Substitutions in a minibinder against a DUF2624 domain-containing protein

An arginine stands out on the target, a DUF2624 domain-containing protein, where it borders a helical surface rich in isoleucine, leucine and phenylalanine. Its charged tip can form hydrogen bonds and salt bridges, while its hydrocarbon stem extends the nonpolar surface. A 93-residue helical minibinder is modelled against this site. All structures and binding effects here are inferred by computation, and none has been observed in an experiment.

Target sequence: MENVHPMIQQIVNQRINQVTADELYQQAVQFGIPISKDQAARVAGRVHGKNINLFDSAGQKTLRQILVEELGQNMAERLNRRFEELMAKYQ

Starting binder sequence: SSSLSAARFRRAIEEYRRKSGNPDVGPILSRLMENFERFLEAKERGDKKARKKALREIYQDLFALWVLEYLNGNLEAFDEFYNIVEDILEEAN

Folding the sequences together gives this model.
């Protein structure tokens, strides 16, 4: 199994698990992704404190499930497109 | 030449750091520079395993930068930097 450097994992995971509703909403507005403030709050609330590990298949599944359940399949895919592109190069 | 590629890469990092303004990118950019130097060294000695490993670590660093800048709203600066890095990597092979 390919190992990601611990410092990178810590920085990324810490940032994702601390995301706020305001950050999610403002980024969605900036990128033309029509989510509501309530949707952003529900996503942020479900992410916060779950200690998601983006470098683990279980963590990736958890985050994707939250995004799909709160935002819908199509919107979750739009938010994750760049993530999937970079992860594919990592593989 | 490797010294020219390293100088170009370092200049790109310095410009990106200035444009980003995000203090959290510094440690990642330091690692990115080190990993690019490892990539060049591995290429020069023909060590394909080390070269592939360094390239993977470069993309791990870029992914971390992407996450930070996406959440902080600075993706424009990152996208410009990413394109420059991709050009440098393509030329360096």
């Amino acid at each position: 199994m390919e190992n990601v450097h611990p410092m990178i994992q810590q920085i990324v995971n810490q940032r994702i698990n601390q995301v706020t509703a305001d950050e999610l909403y403002q980024q969605a507005v900036q990128f033309g992704i029509p989510i509501s403030k309530d949707q952003a709050a529900r996503v942020a609330g479900r992410v916060h404190g779950k200690n998601i590990n983006l470098f683990d298949s279980a963590g990736q599944k958890t985050l994707r499930q939250i995004l799909v359940e709160e935002l819908g399949q199509n919107m979750a895919e739009r938010l994750n497109r760049r993530f999937e592109e970079l992860m594919a190069k990592y593989q | 030449s490797s010294s020219l590629s390293a100088a170009r890469f370092r200049r790109a990092i310095e410009e990106y750091r200035r444009k980003s303004g995000n203090p959290d990118v510094g440690p990642i950019l330091s690692r990115l520079m080190e990993n690019f130097e490892r990539f060049l060294e591995a290429k020069e000695r023909g060590d394909k395993k080390a070269r592939k490993k360094a390239l993977r670590e470069i993309y791990q660093d870029l992914f971390a930068l992407w996450v930070l800048e996406y959440l902080n709203g600075n993706l424009e600066a990152f996208d410009e930097f990413y394109n420059i890095v991709e050009d440098i990597l393509e030329e360096a092979n």

The binder's third helix supplies most of the starting interface, with the second and fourth on its flanks. Every substitution is in the binder, and each mutant is compared with the parent, the best design up to that point.

1. The Gln60Trp mutant is predicted to bind more loosely than the parent. Gln60 lies in the third helix, against the target's Val4 and Tyr90. With tryptophan there, the complex cannot be modelled reliably, so its contacts are unknown. A rigid double ring may be a poor substitute for a slim, polar side chain. The parent stays.

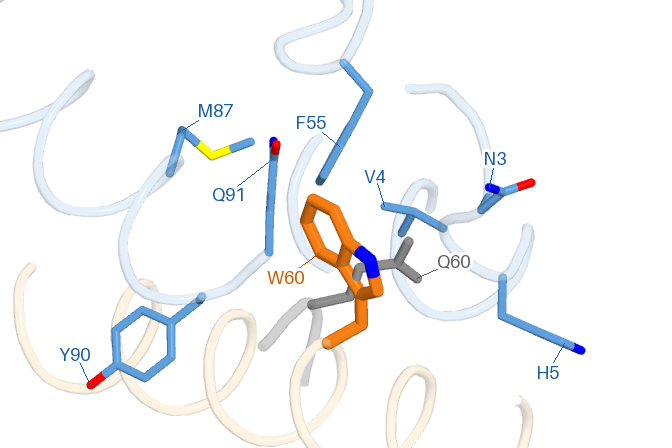
Gln60Trp near target Val4 and Tyr90, with the old side chain gray, the new one orange and target residues blue. These views use one predicted model apiece and draw its polar contacts as dashes; the text goes by what most predictions agree on, which may be fewer bonds.

2. In silico, the affinity of Phe63Trp is about level with the parent's. Phe63, in the third helix, sits among the target's Leu54, Phe55, Phe83, Leu86 and Met87. Tryptophan keeps these partners and adds Met1, but binder Gln60 loses target Tyr90 and binder Val67 loses target Val12. The gain and losses may cancel, and Phe63 is kept.

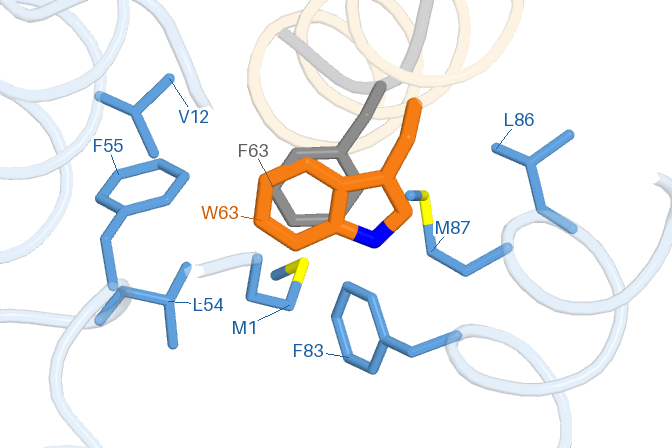
Phe63Trp among target Met1, Leu54, Phe55, Phe83, Leu86 and Met87.

3. With Leu71Met, predicted binding deteriorates relative to the parent. Leu71, late in the third helix, rests against the target's Arg15 and Ile16. The mutant yields no dependable binding geometry. Methionine is also nonpolar, but it is unbranched and more flexible, so shape may matter here as well as hydrophobicity. Leucine remains.

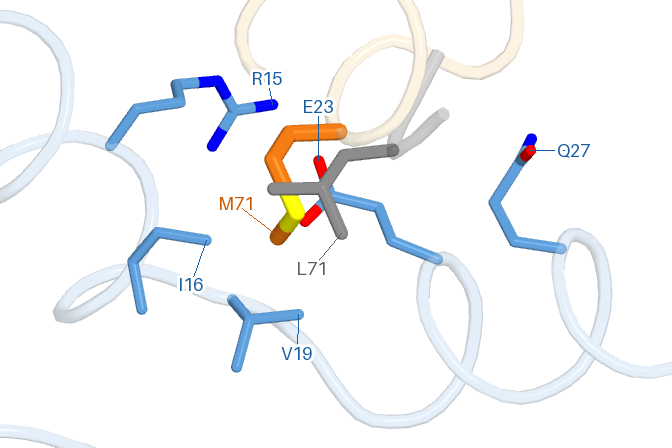
Leu71Met beside target Arg15 and Ile16.

4. Computed affinity following Tyr59Phe decreases, with the parent as reference. Tyr59, in the third helix, lies against the target's Lys89, and the mutant's placement on the target is uncertain. Only a hydroxyl is removed, which hints that a polar tip suits this position, although no hydrogen bond to the target accounts for it. The substitution is dropped.

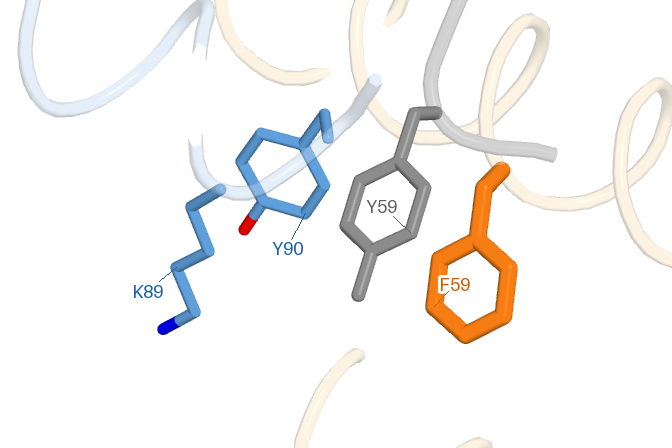
Tyr59Phe near target Lys89 and Tyr90.

5. Trp66Tyr is predicted to outperform the parent in binding. Tryptophan at this third-helix position touches the target's Arg82 and Leu86, and tyrosine keeps both while reaching Phe83. The smaller ring may settle more easily against this target helix. The mutant becomes the parent.

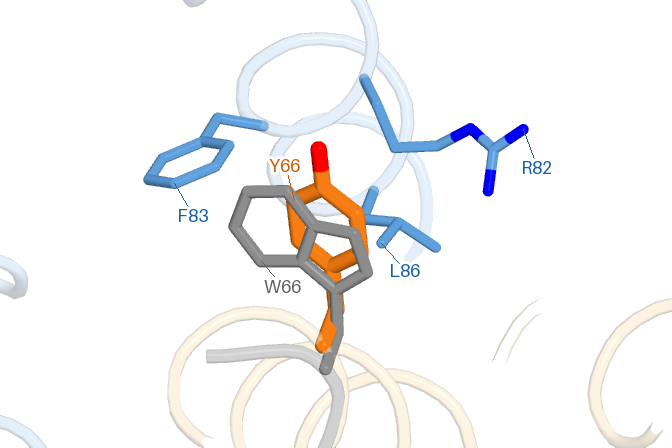
Trp66Tyr with target Arg82, Phe83 and Leu86.

6. With Phe63Ser introduced, modelled affinity falls steeply. In the current parent, Phe63 touches the target's Tyr90 as well as the hydrophobic cluster around Phe55 and Phe83. Serine gives no trustworthy complex and is rejected. Since tryptophan is tolerated, the likely need is for a large nonpolar surface, which a small hydroxyl side chain cannot supply.

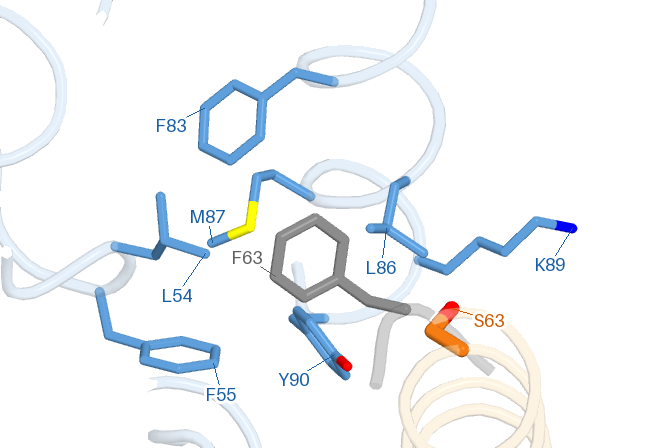
Phe63Ser facing target Leu54, Phe55, Phe83, Leu86, Met87 and Tyr90.

7. The Arg31Gln mutant is expected to bind about as tightly as the parent. Both side chains reach from the second helix to the target's His5 and Ile8, which suggests that the positive charge is dispensable. Nearby, target Ile11 trades binder Ile28 for Asp24 and Pro27, and binder Leu68 picks up target Val12. With no clear benefit, Arg31 stays.

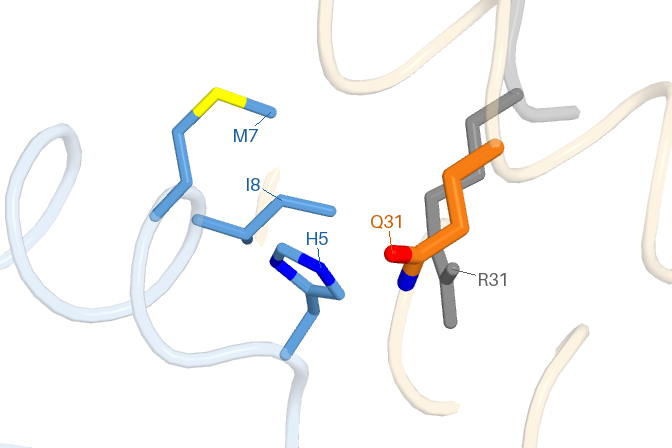
Arg31Gln alongside target His5, Met7 and Ile8.

8. The in silico affinity of Ile28His declines sharply from the parent's. Ile28, in the second helix, nestles against the target's Ile8 and Ile11, and the histidine mutant has no well-defined placement. A polar ring would give up favorable contact with water while gaining no hydrogen-bonding partner from these side chains, a plausible cause of the loss. Ile28 is retained.

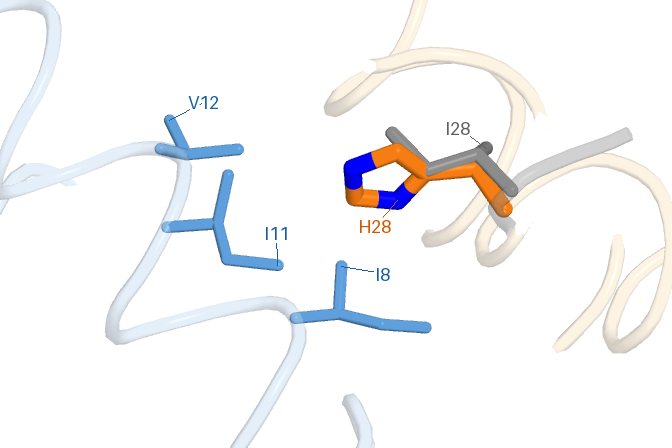
Ile28His opposite target Ile8, Ile11 and Val12.

9. For Arg56Lys, Tyr59Gly and Glu86Phe together, predicted binding weakens relative to the parent. In the third helix, Arg56 had touched the target's Tyr90, and Tyr59 both Lys89 and Tyr90; lysine now only grazes target Asn3, and glycine hardly reaches Tyr90. In the fourth helix, Phe86 gives up the glutamate's salt bridge to target Lys89 and finds no stable partner. Binder Phe78 and Tyr82 gain contact with Tyr90, apparently without compensating. No single substitution can be blamed, and none is kept.

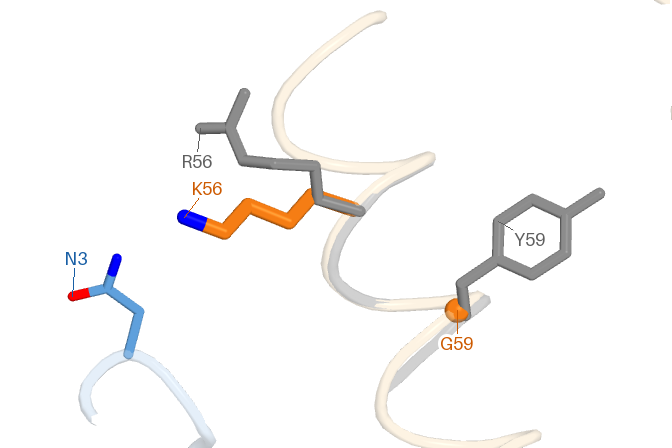
Tyr59Gly and Arg56Lys near target Asn3, with the old binder superimposed on the new pose.

10. Following Tyr70Phe, computed affinity increases over the parent's. In the parent, Tyr70 of the third helix touches the target's Phe83, whereas phenylalanine lies against Gln27, Phe31 and Leu79. Shedding the hydroxyl may let the ring enter more nonpolar surroundings. Binder Pro27 also gains target Ile11, and binder Leu68 gains target Val12. This mutant is the new parent.

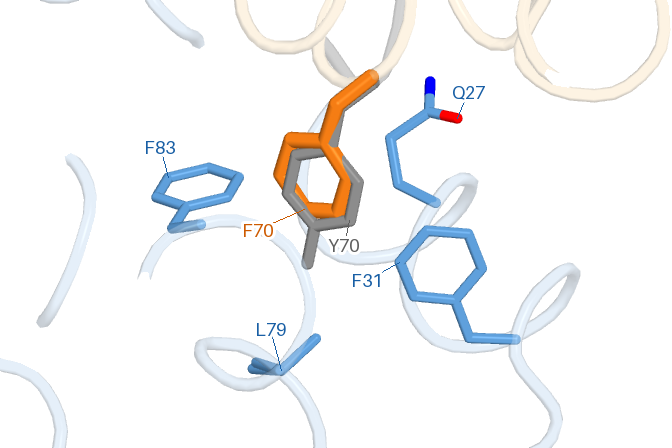
Tyr70Phe among target Gln27, Phe31, Leu79 and Phe83.

11. Asp61Phe is expected to underperform the parent in binding by a wide margin. Asp61, in the third helix, only brushes the target's Ile8, while phenylalanine presses against both His5 and Ile8. However, binder Arg31 loses Ile8, binder Pro27 loses target Ile11, and the backbone of binder Gly73 loses a hydrogen bond to target Gln27. The ring seems to win its contacts by dislodging others, and it is discarded.

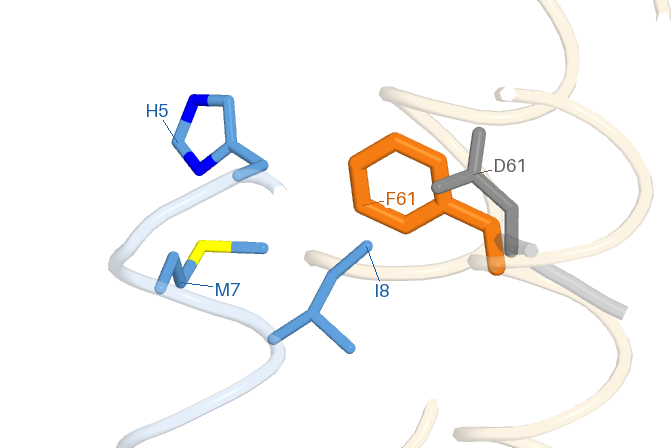
Asp61Phe next to target His5, Met7 and Ile8.

12. With Leu68Glu in place, predicted affinity drops heavily. Leu68, in the third helix, covers the target's Ile11, Val12 and Arg15, and the mutant cannot be positioned with confidence. Although glutamate could in principle pair with the arginine, burying a charge against isoleucine and valine probably costs far more than that would return. Leu68 stays.

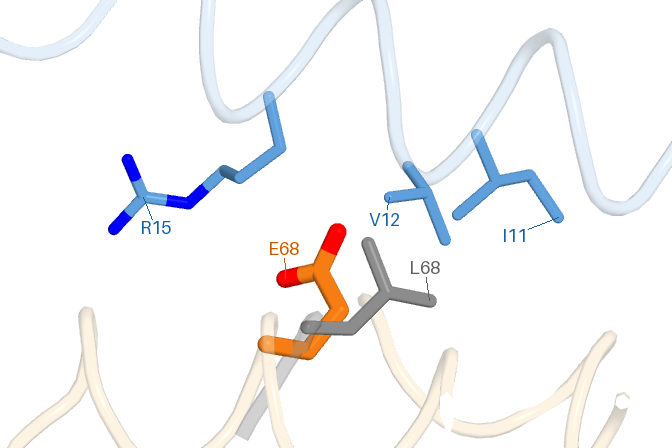
Leu68Glu facing target Ile11, Val12 and Arg15.

13. The Arg56Tyr mutant is modelled as a looser binder than the parent. Arginine and tyrosine both touch the target's Tyr90 from the third helix, so the contacts do not explain the difference. The parent is unchanged.

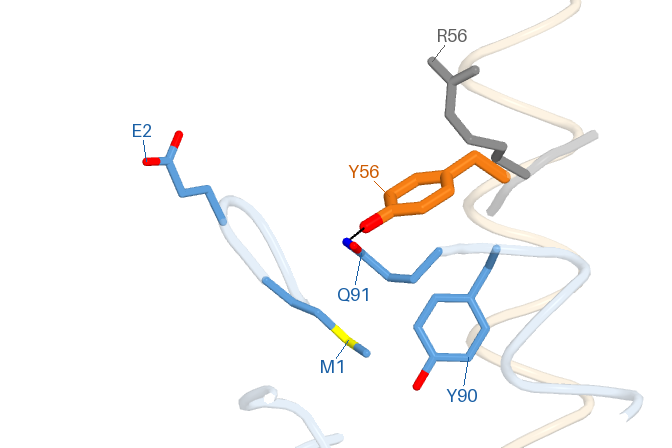
Arg56Tyr near target Met1, Glu2, Tyr90 and Gln91.

14. In silico, Tyr82Lys has lower affinity than the parent. Tyr82, in the fourth helix, leans on the target's Leu86. Lysine gives up that contact and brings a positive charge close to target Lys89, where repulsion is likely. Binder Pro27 also loses target Met7 and Ile11, and binder Arg56 loses target Tyr90. Tyrosine is retained.

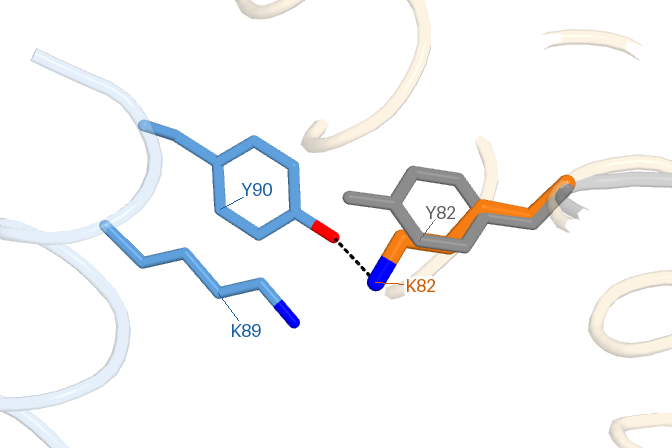
Tyr82Lys near target Lys89 and Tyr90, with the old binder superimposed on the new pose.

15. With Tyr66Ile, modelled binding worsens relative to the parent. The side chain keeps the target's Leu86 but exchanges Arg82 and Phe83 for Met87 and Tyr90. Binder Asp79 gains a salt bridge to target Lys89, yet binder Tyr59 loses Lys89 and Tyr90, and binder Arg56 loses Tyr90. Hydrophobicity alone appears insufficient at this position, and the mutant is set aside.

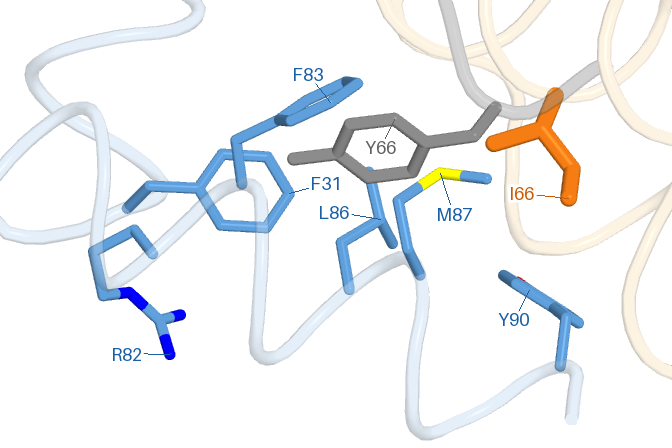
Tyr66Ile with target Arg82, Phe83, Leu86, Met87 and Tyr90.

16. After Tyr66Arg, Leu71Arg and Phe78Leu together, computed affinity decreases greatly against the parent. Arg66 abandons the tyrosine's partners and just skims the target's Gln30. Leu71 had touched target Arg15, Ile16 and Val19, with a backbone hydrogen bond to Arg15; Arg71 instead forms a salt bridge to target Glu23, but brings like charge near Arg15. Position 78, in the fourth helix, loses its faint contact with target Arg82. The whole binder shifts, pulling its Pro27 and Ile28 from target Met7, Ile11 and Ile8. The individual effects cannot be separated, and all three are rejected.

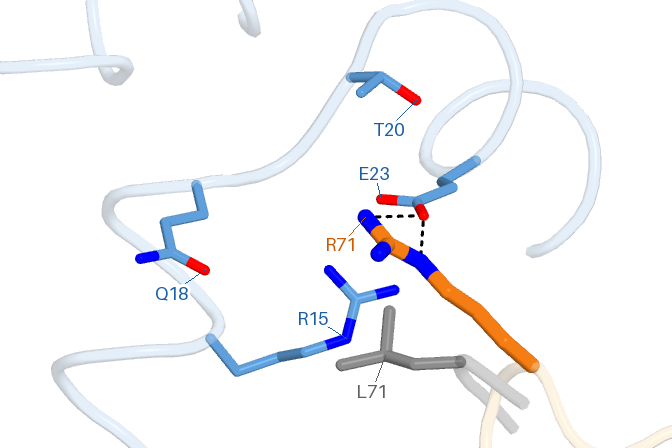
Leu71Arg near target Arg15 and Glu23, with the old binder superimposed on the new pose.

17. The mutant combining Tyr59Arg, Tyr66Asn and Leu71Ile is predicted to bind far better than the parent. Arg59 keeps the target's Tyr90 and releases Lys89. Asn66 leaves target Arg82 and Phe83, keeps Leu86, and both touches and hydrogen-bonds to Tyr90. Ile71 holds target Arg15 and Ile16, without Val19 or the backbone hydrogen bond. Elsewhere, binder Asp24 forms a salt bridge to Arg15, and binder Leu62 meets Tyr90 as Arg56 and Gln60 leave it. The rearrangement around Tyr90 may contribute, but this mutant alone cannot apportion credit. It becomes the parent.

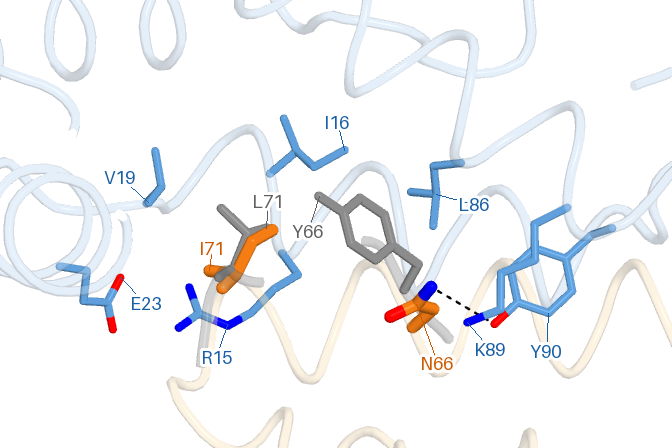
Leu71Ile and Tyr66Asn with target Arg15, Ile16, Leu86 and Tyr90.

18. With Ile71Leu introduced, modelled affinity holds about steady. Leucine touches the target's Arg15 and Ile16 as isoleucine does, and restores the backbone hydrogen bond to Arg15. This reversion suggests that the preceding gain comes mainly from Arg59, Asn66 or the pair. Ile71 is kept.

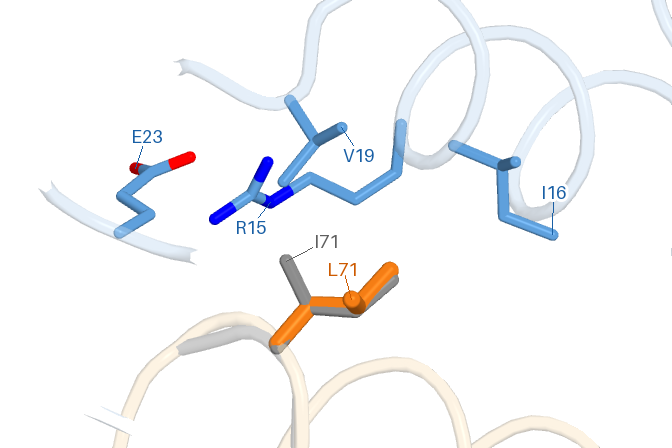
Ile71Leu beside target Arg15, Ile16 and Val19.

19. The Gln60Phe mutant is predicted to bind less tightly than the parent. Gln60 now touches the target's Met1 and Val4 and hydrogen-bonds to the backbone of Glu2. Phenylalanine cannot make that bond and lies against target His5, Ile8 and Phe55 instead. The binder also loses the salt bridge from Asp24 to target Arg15, and its Arg31 leaves target His5 and Met7. As with tryptophan, an aromatic ring seems a poor replacement, so Gln60 stays.

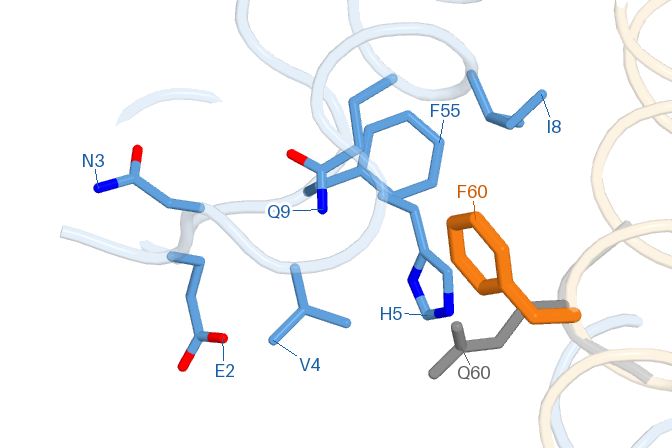
Gln60Phe near target Glu2, Val4, His5, Ile8 and Phe55.

The best design overall is mutant 17, which differs from the start by Tyr59Arg, Trp66Asn, Tyr70Phe and Leu71Ile. Its interface is modelled with confidence, and its predicted binding is far better than that of the starting design.

Final binder sequence: SSSLSAARFRRAIEEYRRKSGNPDVGPILSRLMENFERFLEAKERGDKKARKKALREIRQDLFALNVLEFINGNLEAFDEFYNIVEDILEEAN

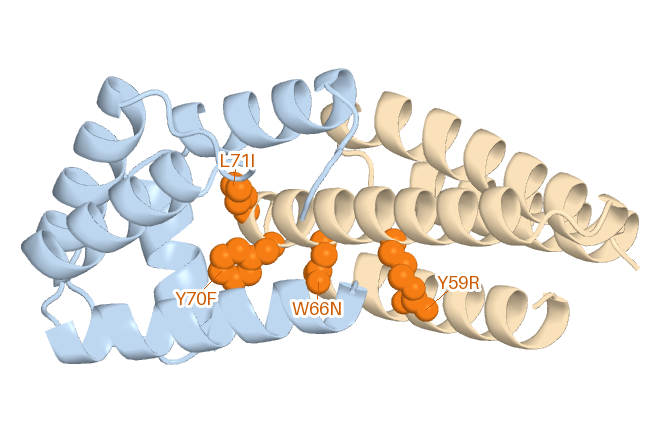
The final complex, with the target pale blue, the binder pale orange and side chains that differ from the start as orange spheres.

The predictions favor a binder that covers this target's nonpolar surface with well-fitted side chains. Binder position 63 needs a large aromatic for the cluster around target Phe55 and Phe83. Ile28 and Leu68 suit target Ile8, Ile11 and Val12, phenylalanine at 70 suits target Phe31, and either leucine or isoleucine at 71 suits target Arg15 and Ile16.

Around that core, the models favor specific polar partners: binder Gln60 for the backbone of the target's N-terminal loop, and Arg59 with Asn66, supported only in combination, for target Tyr90. Binder Asp24 and Asn72 engage target Arg15 in the final model, though neither is tested by substitution. Arginine at 56 and tyrosine at 82 are preferred to the replacements tried, while position 31 also accepts glutamine.

The predictions argue against polar or charged replacements at binder positions 28, 63 and 68, aromatic bulk at 60 or 61, methionine at 71, and lysine at 82, close to target Lys89. They favor a new contact most when the rest of the interface stays well seated.